# A minibinder for Peptidase E, mutation by mutation

The target is Peptidase E from Bacteroidota.

Target sequence: MKHLKYFTLLIVIPLLAFSVHKYYISLCEIEYVEEQKSIQITLGMFIDDLEVTLNKSNDTILNLATTDEVKNIDKYYKSYLNKHFKIIVNNKLQIYNYIGKEYDGDLVRFYLEITNIKSINSIEVINNCLFETFEDQENIIKIKANNINKTFYLNRKNDKGLLKF

Starting binder: MKYRFFQYYYNKETDMLMALAQADNGDYYIFLIQGRRVRRFDAPSGASKEKVKALADFLRKKEPGLEFIEN

Predicted structure:
Amino acid sequence: MKHLKYFTLLIVIPLLAFSVHKYYISLCEIEYVEEQKSIQITLGMFIDDLEVTLNKSNDTILNLATTDEVKNIDKYYKSYLNKHFKIIVNNKLQIYNYIGKEYDGDLVRFYLEITNIKSINSIEVINNCLFETFEDQENIIKIKANNINKTFYLNRKNDKGLLKF
Amino acid sequence: MKYRFFQYYYNKETDMLMALAQADNGDYYIFLIQGRRVRRFDAPSGASKEKVKALADFLRKKEPGLEFIEN
Repeated sequence: MKHLKYFTLLIVIPLLAFSVHKYYISLCEIEYVEEQKSIQITLGMFIDDLEVTLNKSNDTILNLATTDEVKNIDKYYKSYLNKHFKIIVNNKLQIYNYIGKEYDGDLVRFYLEITNIKSINSIEVINNCLFETFEDQENIIKIKANNINKTFYLNRKNDKGLLKF
Repeated sequence: MKYRFFQYYYNKETDMLMALAQADNGDYYIFLIQGRRVRRFDAPSGASKEKVKALADFLRKKEPGLEFIEN
């Protein structure tokens, strides 16, 4: 009966690993609103995935989206996003405003804005959020600007999307 | 957490309510309420009341048709 015991263990281990790695995605939506001269950004990711990443990289326990969430969580979010999410407009790196966040079910959405953008000749998005933690992470970037809609699918091998007009 | 609500916007076409609040910890929040769905937007910690009103205007760009409710 040793073979049945080891066979059962062999099946259970892959099933548990599969359920932990169902899918690893983020969705970023970027819109240039010409009449407001602003680039408006929503960046969504799974709360649990971000928590694992931030806890590990900061050697701490942050308790995202719970009543025990650390009070200064926006400091951790700003620091993380500034490192892993970059926008280059007309060959110039942008400093975006951190507007706030929304917890919606299993997701966190960040709201970011770049102001005083009179026109866009090119936009490059670098997004390597969560790549350090999850090998299979895919970061989807949807850009709407100048009557153009473009989608990029970023991963560890390619963390950049460039759109020229 | 207890909230003190101080400003509202309403979209009669979608029945969406936006409500600005200050929590008892002093931080500001914006609630988007539609039917049974309640979404909470968290202003950055330490943001002023005037800042959160400006952030509400930003969110109204994403939720068109929300109109200020006069007291």

All structures and binding effects described here are computed rather than measured.

## Candidate 1: F41I

The predicted interaction with the target benefits from F41I. On the binder's fourth strand, phenylalanine rests against target Y111; isoleucine keeps that contact and adds target E102. A compact, β-branched side chain probably suits both the strand and the space between these residues. This variant becomes the incumbent.

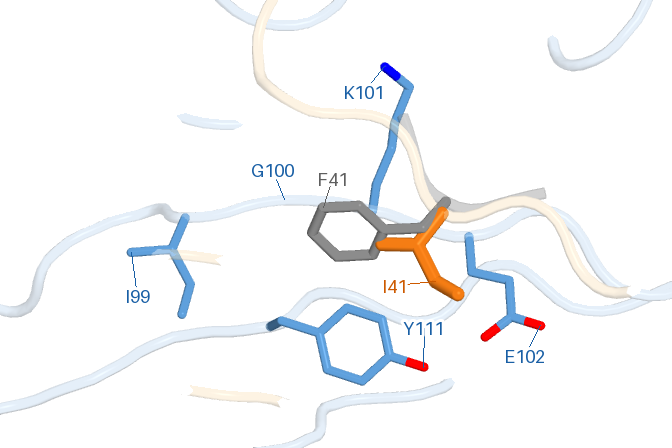
F41I near target E102 and Y111, with the old side chain gray, the new one orange and target residues blue. The close-ups each come from a single predicted structure, whose polar contacts are dashed; a bond that most other predictions lack is treated as absent in the text.

## Candidate 2: S45P and K61H

The binder is altered by S45P and K61H, and its modelled grip loosens. Loop residue 45 trades a backbone hydrogen bond to target D74 for simple packing. On the first helix, residue 61 leaves target Q36, Q40 and its salt-bridge partner E113 to hydrogen-bond with E31 and touch V33. Binder F58 also loses target E113. Either mutation could be responsible, and neither is kept.

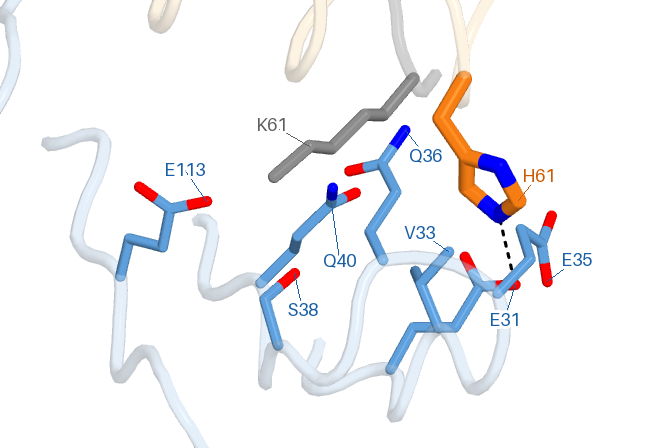
K61H among target E31, V33, Q36, Q40 and E113.

## Candidate 3: D57K and P64G

Introduced into the incumbent, D57K and P64G produce a large predicted gain in binding. Helix residue 57, previously without a stable partner, now lies against target Q36, while loop residue 64 still has none. Binder R39 and L55 pick up target Y111, and binder F58 reaches target T42, although binder F58 and K61 both lose target E113, and K61 leaves Q36.

Lysine may suit this acidic surface, or glycine may let the helix settle differently; the two effects cannot be separated. Both mutations carry forward.

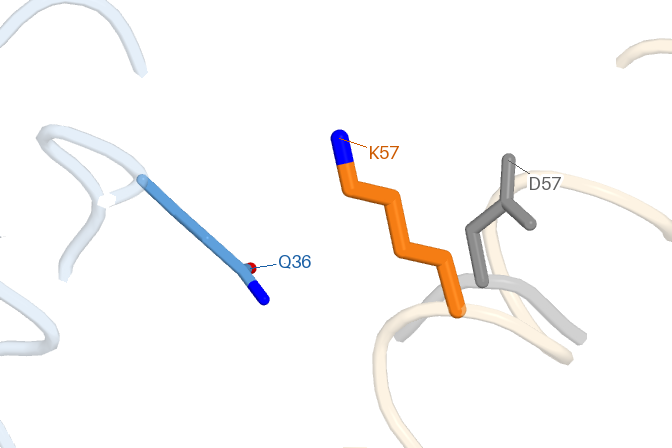
D57K beside target Q36.

## Candidate 4: R39M

For the R39M variant, predicted binding deteriorates sharply. On the fourth strand, the binder's arginine forms a salt bridge with target E102 and a hydrogen bond with Y111, despite the like charge of target R109 nearby. Methionine offers length without the charged tip, which may be why no reliable bound arrangement emerges. The incumbent stands.

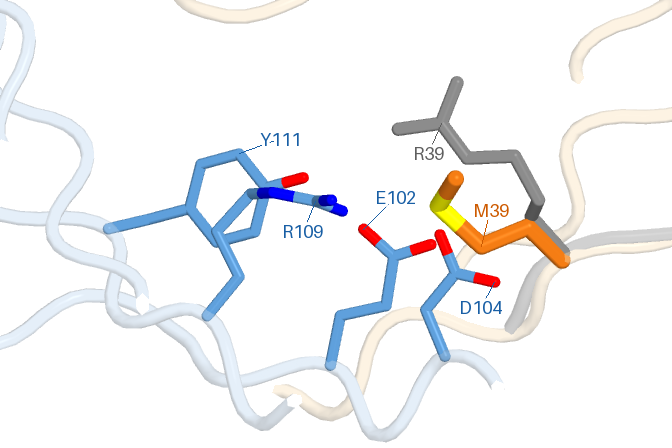
R39M overlaid on the incumbent's pose, near target E102, R109 and Y111.

## Candidate 5: I41E

The computed interaction between the target and the I41E variant suffers badly, and the binder can no longer be placed with confidence. Its isoleucine sits against target E102 and Y111, so glutamate would presumably bring a partly buried carboxylate next to another. Isoleucine stays.

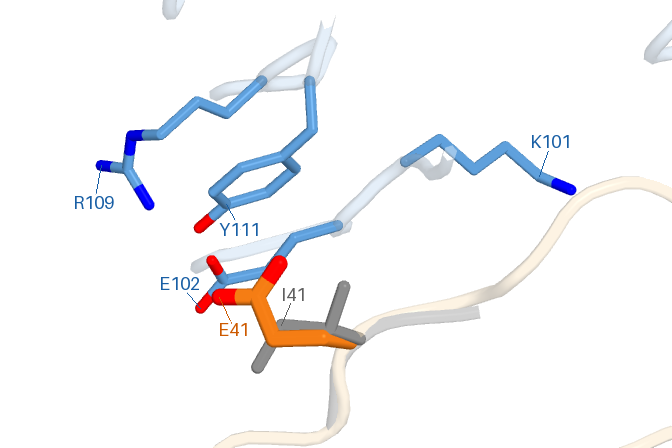
I41E superposed on the incumbent's pose, with target K101, E102, R109 and Y111.

## Candidate 6: R39E

With R39E, the binder's expected grip is greatly loosened, leaving its position uncertain. Glutamate could in principle pair with target R109, but it also turns the attraction to target E102 into repulsion. E102 appears to be the more important neighbour, and arginine is retained.

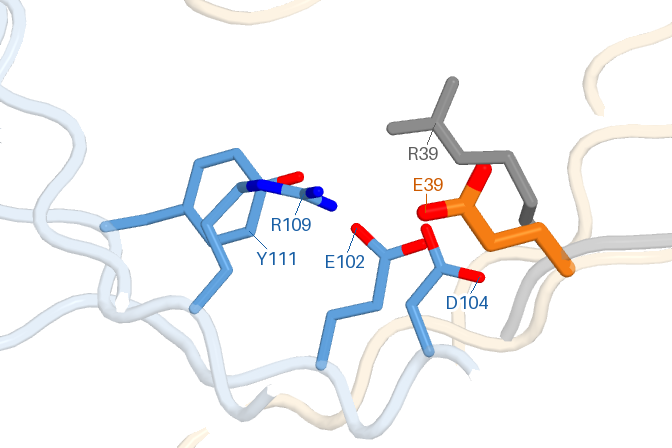
R39E laid onto the incumbent's pose, beside target E102, D104 and R109.

## Candidate 7: A43H

Placed in the incumbent, A43H causes a large loss in predicted binding. This binder loop alanine only grazes target D74 and I99, yet histidine leaves no convincing docked structure. One possibility is that the loop runs too close to the target to accommodate a ring. The mutation is dropped.

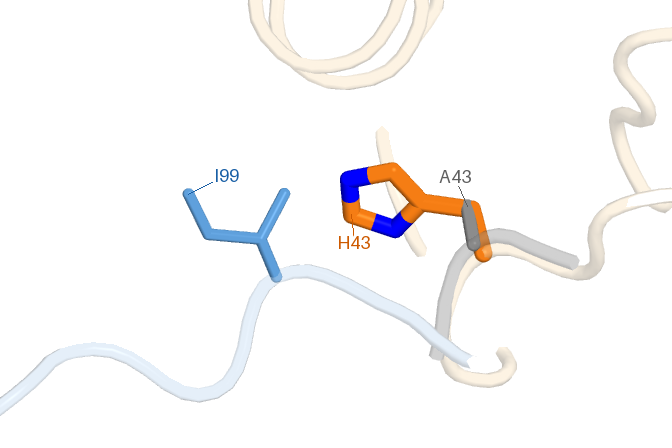
A43H next to target I99.

## Candidate 8: K61H

For the K61H variant, binding is predicted to improve greatly. The binder's lysine touches target V33 and Q40 and pairs with E35. Histidine keeps the first two and exchanges the salt bridge for packing and a hydrogen bond with target E31, which apparently outweighs binder R39 losing its hydrogen bond to target Y111.

K61H joins the incumbent. This casts suspicion on S45P in candidate 2, though the binder has since changed at 57 and 64 too.

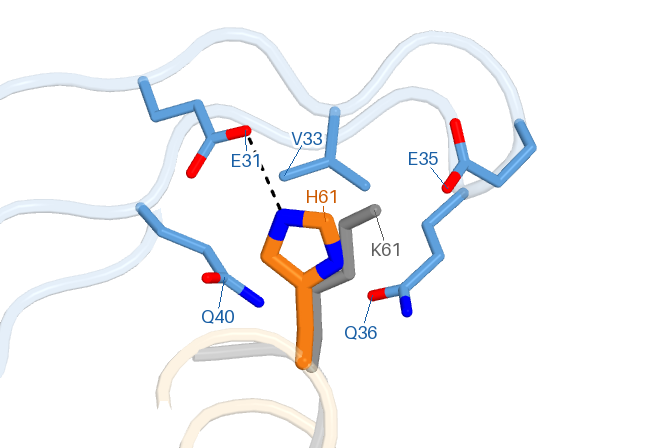
K61H with target E31, V33, E35 and Q40.

## Candidate 9: D42K and L59R

The modelled interaction suffers severely under D42K and L59R, with no trustworthy placement of the binder. Its D42 engages target K101 through both a backbone hydrogen bond and a salt bridge, while its L59 leans on target Y111. One mutation would set like charges together and the other would put a charge into a hydrophobic contact. Either might suffice, and both are discarded.

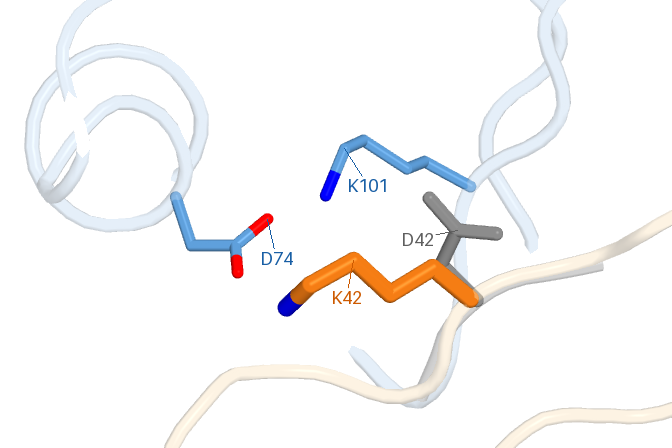
D42K overlaid on the incumbent's pose, near target D74 and K101.

## Candidate 10: R39N

Altering the binder by R39N weakens its predicted hold drastically, and no well-defined complex results. Asparagine can make hydrogen bonds, but it is neutral and probably too short to replace arginine against target E102. The incumbent is unchanged.

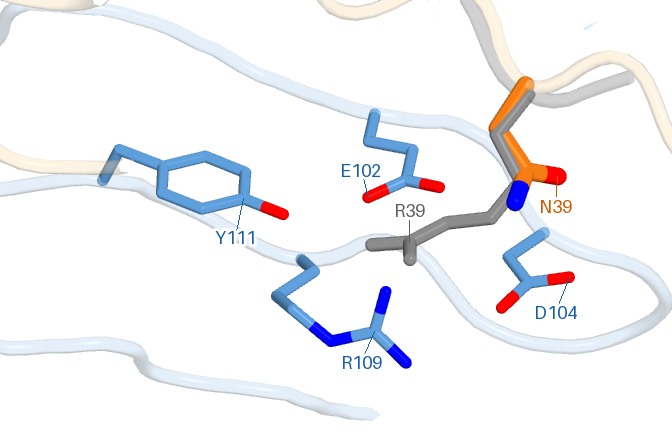
R39N superposed on the incumbent's pose, with target E102, R109 and Y111.

## Candidate 11: A54V

Introducing A54V produces a loss in computed binding. Alanine on the binder's helix just brushes target I99 and E113; valine brushes only E113, and binder K51 comes away from target I99. The added bulk buys no packing, and β-branching is generally unfavorable in a helix, so either may contribute. Alanine remains.

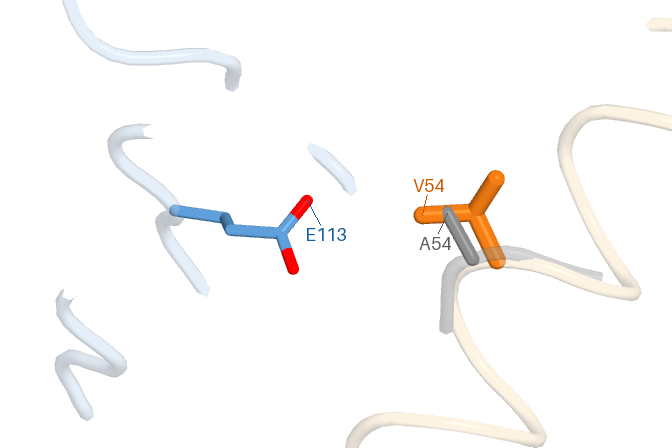
A54V beside target E113.

## Candidate 12: D42E

For the D42E variant, binding is expected to deteriorate. Glutamate preserves the backbone hydrogen bond, packing and salt bridge with target K101, and binder R39 even regains its hydrogen bond to target Y111. The contacts do not explain the decline, though a longer side chain may cost more to order. Aspartate is kept.

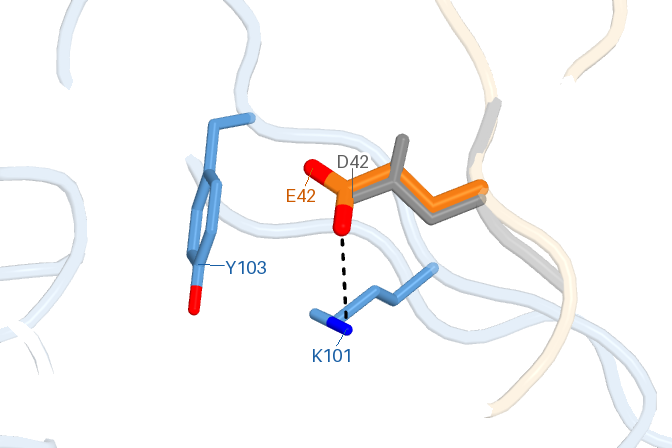
D42E with target K101 and Y103.

## Candidate 13: R40W

The predicted interaction between the target and the R40W variant suffers heavily, and its binding mode is unresolved. Binder R40 makes only glancing contact with target K101 and E102, so direct contacts offer little explanation. Lost positive charge or a disturbance of the binder's own sheet could be involved. The incumbent holds.

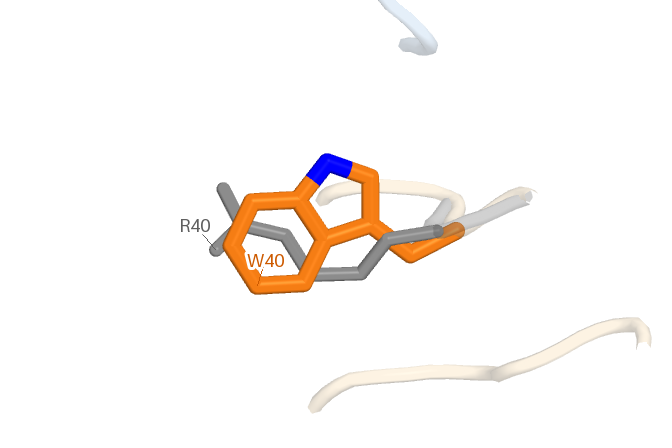
R40W laid onto the incumbent's pose, with no target residue near enough to draw.

## Candidate 14: D42Q and H61R

The binder takes on D42Q and H61R, and its computed grip slackens greatly. Glutamine keeps the backbone pairing with target K101 but reduces the salt bridge to a hydrogen bond. Arginine makes a salt bridge to target E31, hydrogen-bonds to Q40 and still touches V33, while binder R39 recovers its bond to target Y111. Losing the aspartate's charge or the histidine's fit could each outweigh these additions. Neither mutation is adopted.

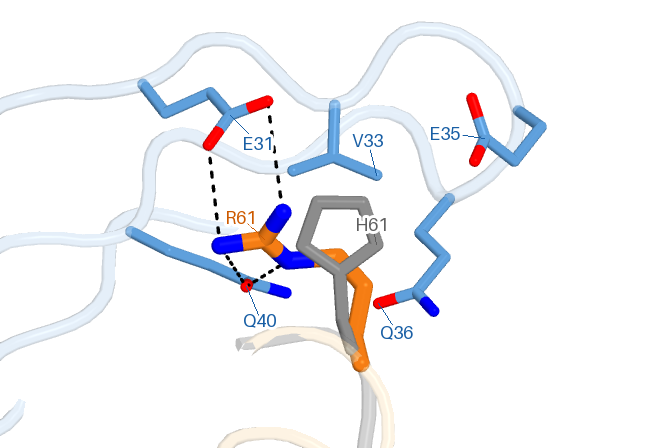
H61R among target E31, V33 and Q40.

## Candidate 15: R39H and H61T

Together, R39H and H61T bring a large loss in predicted binding. Histidine offers target E102 a hydrogen bond in place of a salt bridge. Threonine keeps target V33 and Q40 and hydrogen-bonds to Q36, but gives up E31. The binder shifts, breaking the salt bridges from its R37 and K62 to target D104 and E29, respectively, and lifting its F58 off target T42. The blame cannot be apportioned, and both are dropped.

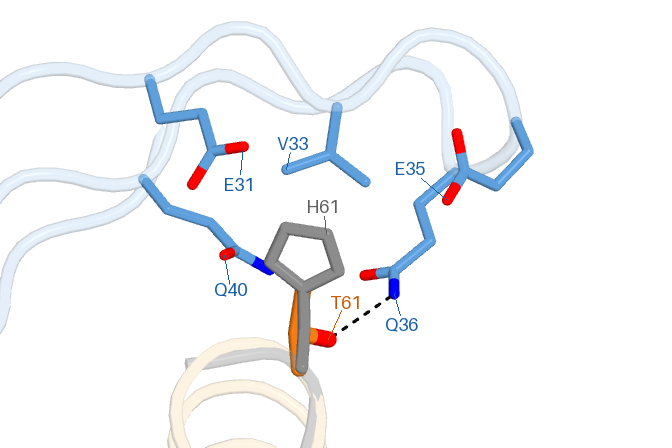
H61T near target E31, V33, Q36 and Q40.

## Candidate 16: H61F

For the H61F variant, modelled binding falls steeply. Phenylalanine retains only target V33, losing Q40 and both the packing and the hydrogen bond at E31. A ring alone seems insufficient at this largely polar patch, and the binder keeps its histidine.

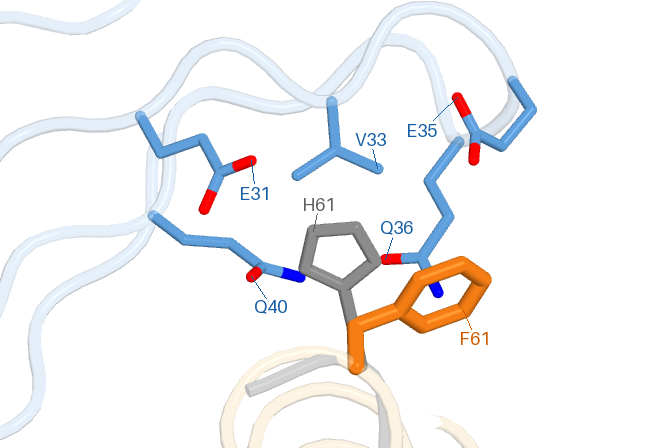
H61F beside target E31, V33 and Q40.

## Candidate 17: R39V

The expected interaction suffers greatly with R39V, which yields no dependable bound structure. Valine is comfortable in a strand but cannot form a salt bridge with target E102. As with the other replacements here, the likeliest reading is that reach and positive charge are needed together. Arginine stays.

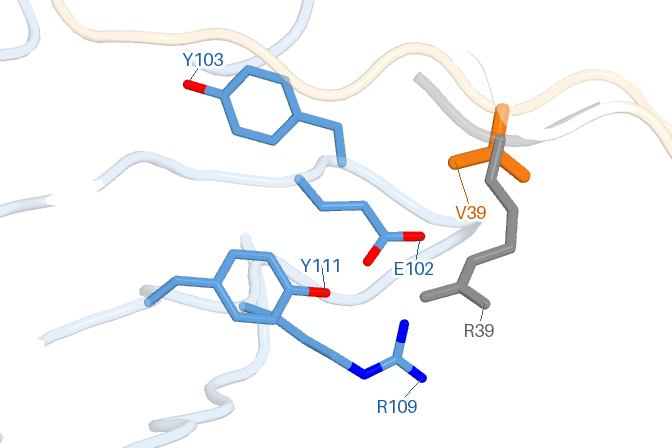
R39V with target E102, Y103, R109 and Y111.

## Candidate 18: I41L

The binder is altered by I41L, and its predicted grip is much weakened. Leucine still meets target E102 and Y111, but the binder moves: its L55 loses target G100, and its F58 and K62 lose target T42. The exact shape of residue 41 may therefore govern how the helix is seated. Isoleucine is retained.

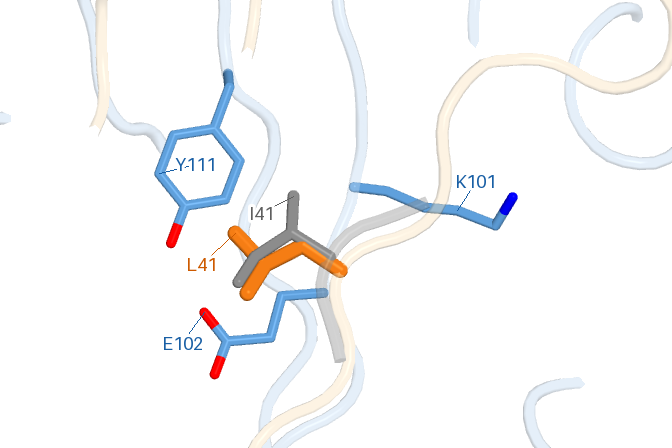
I41L near target K101, E102 and Y111.

## Candidate 19: K57L

Introduced into the incumbent, K57L produces a large loss in computed binding. Leucine touches target Q36 just as lysine does, yet the binder shifts and its F58 and K62 part from target T42. Lysine's charge may help orient the helix over the acidic surface, something packing alone would not do. The mutation is not kept.

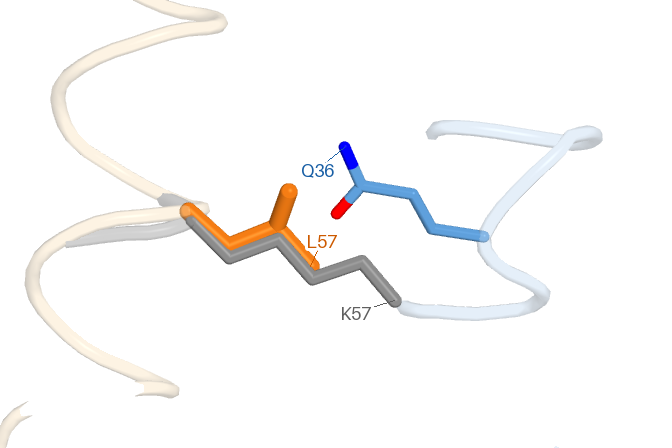
K57L next to target Q36.

## The final design and what the target wants

The best design in the series is candidate 8, which carries F41I, D57K, K61H and P64G. It is predicted to bind far better than the starting binder, through a confidently modelled interface.

Final binder: MKYRFFQYYYNKETDMLMALAQADNGDYYIFLIQGRRVRRIDAPSGASKEKVKALAKFLRHKEGGLEFIEN

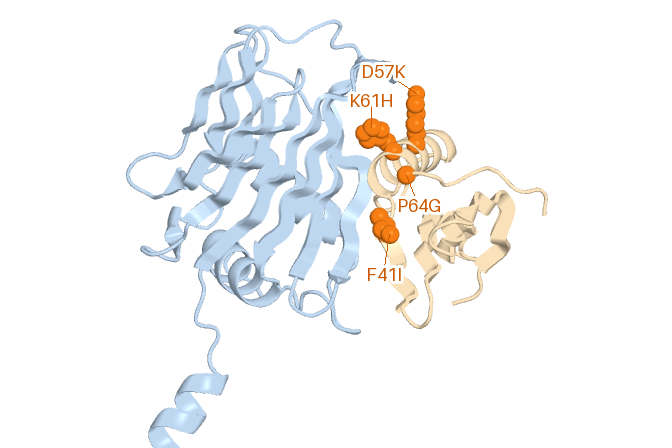
The final complex, with the target pale blue, the binder pale orange and side chains that differ from the start as orange spheres.

Along the binder's fourth strand, the predictions favor backbone pairing with target K101, supported by matched charges: binder R37 with target D104, binder R39 with target E102, and binder D42 with target K101. Position 39 appears to need a long cation, position 42 a short acid, and position 41 the particular shape of isoleucine. In the following loop, they favor alanine over histidine at 43, with binder P44 against target Y98 and I99 and binder S45 hydrogen-bonded to target D74.

On the helix, the favored arrangement has hydrophobic L55, F58 and L59 covering the patch around target I99 and Y111. Polar binder residues border them: lysine at 57 beside target Q36, histidine at 61 both packing and hydrogen-bonding with target E31, and lysine at 62 paired with target E29.

The predictions argue against removing positive charge at binder positions 39, 40 or 57, placing an acid at 41, or adding bulk at 43 or 54. Even the conservative I41L and D42E weaken modelled binding while keeping their own contacts, so a mutation is best judged by the fit of the whole binder.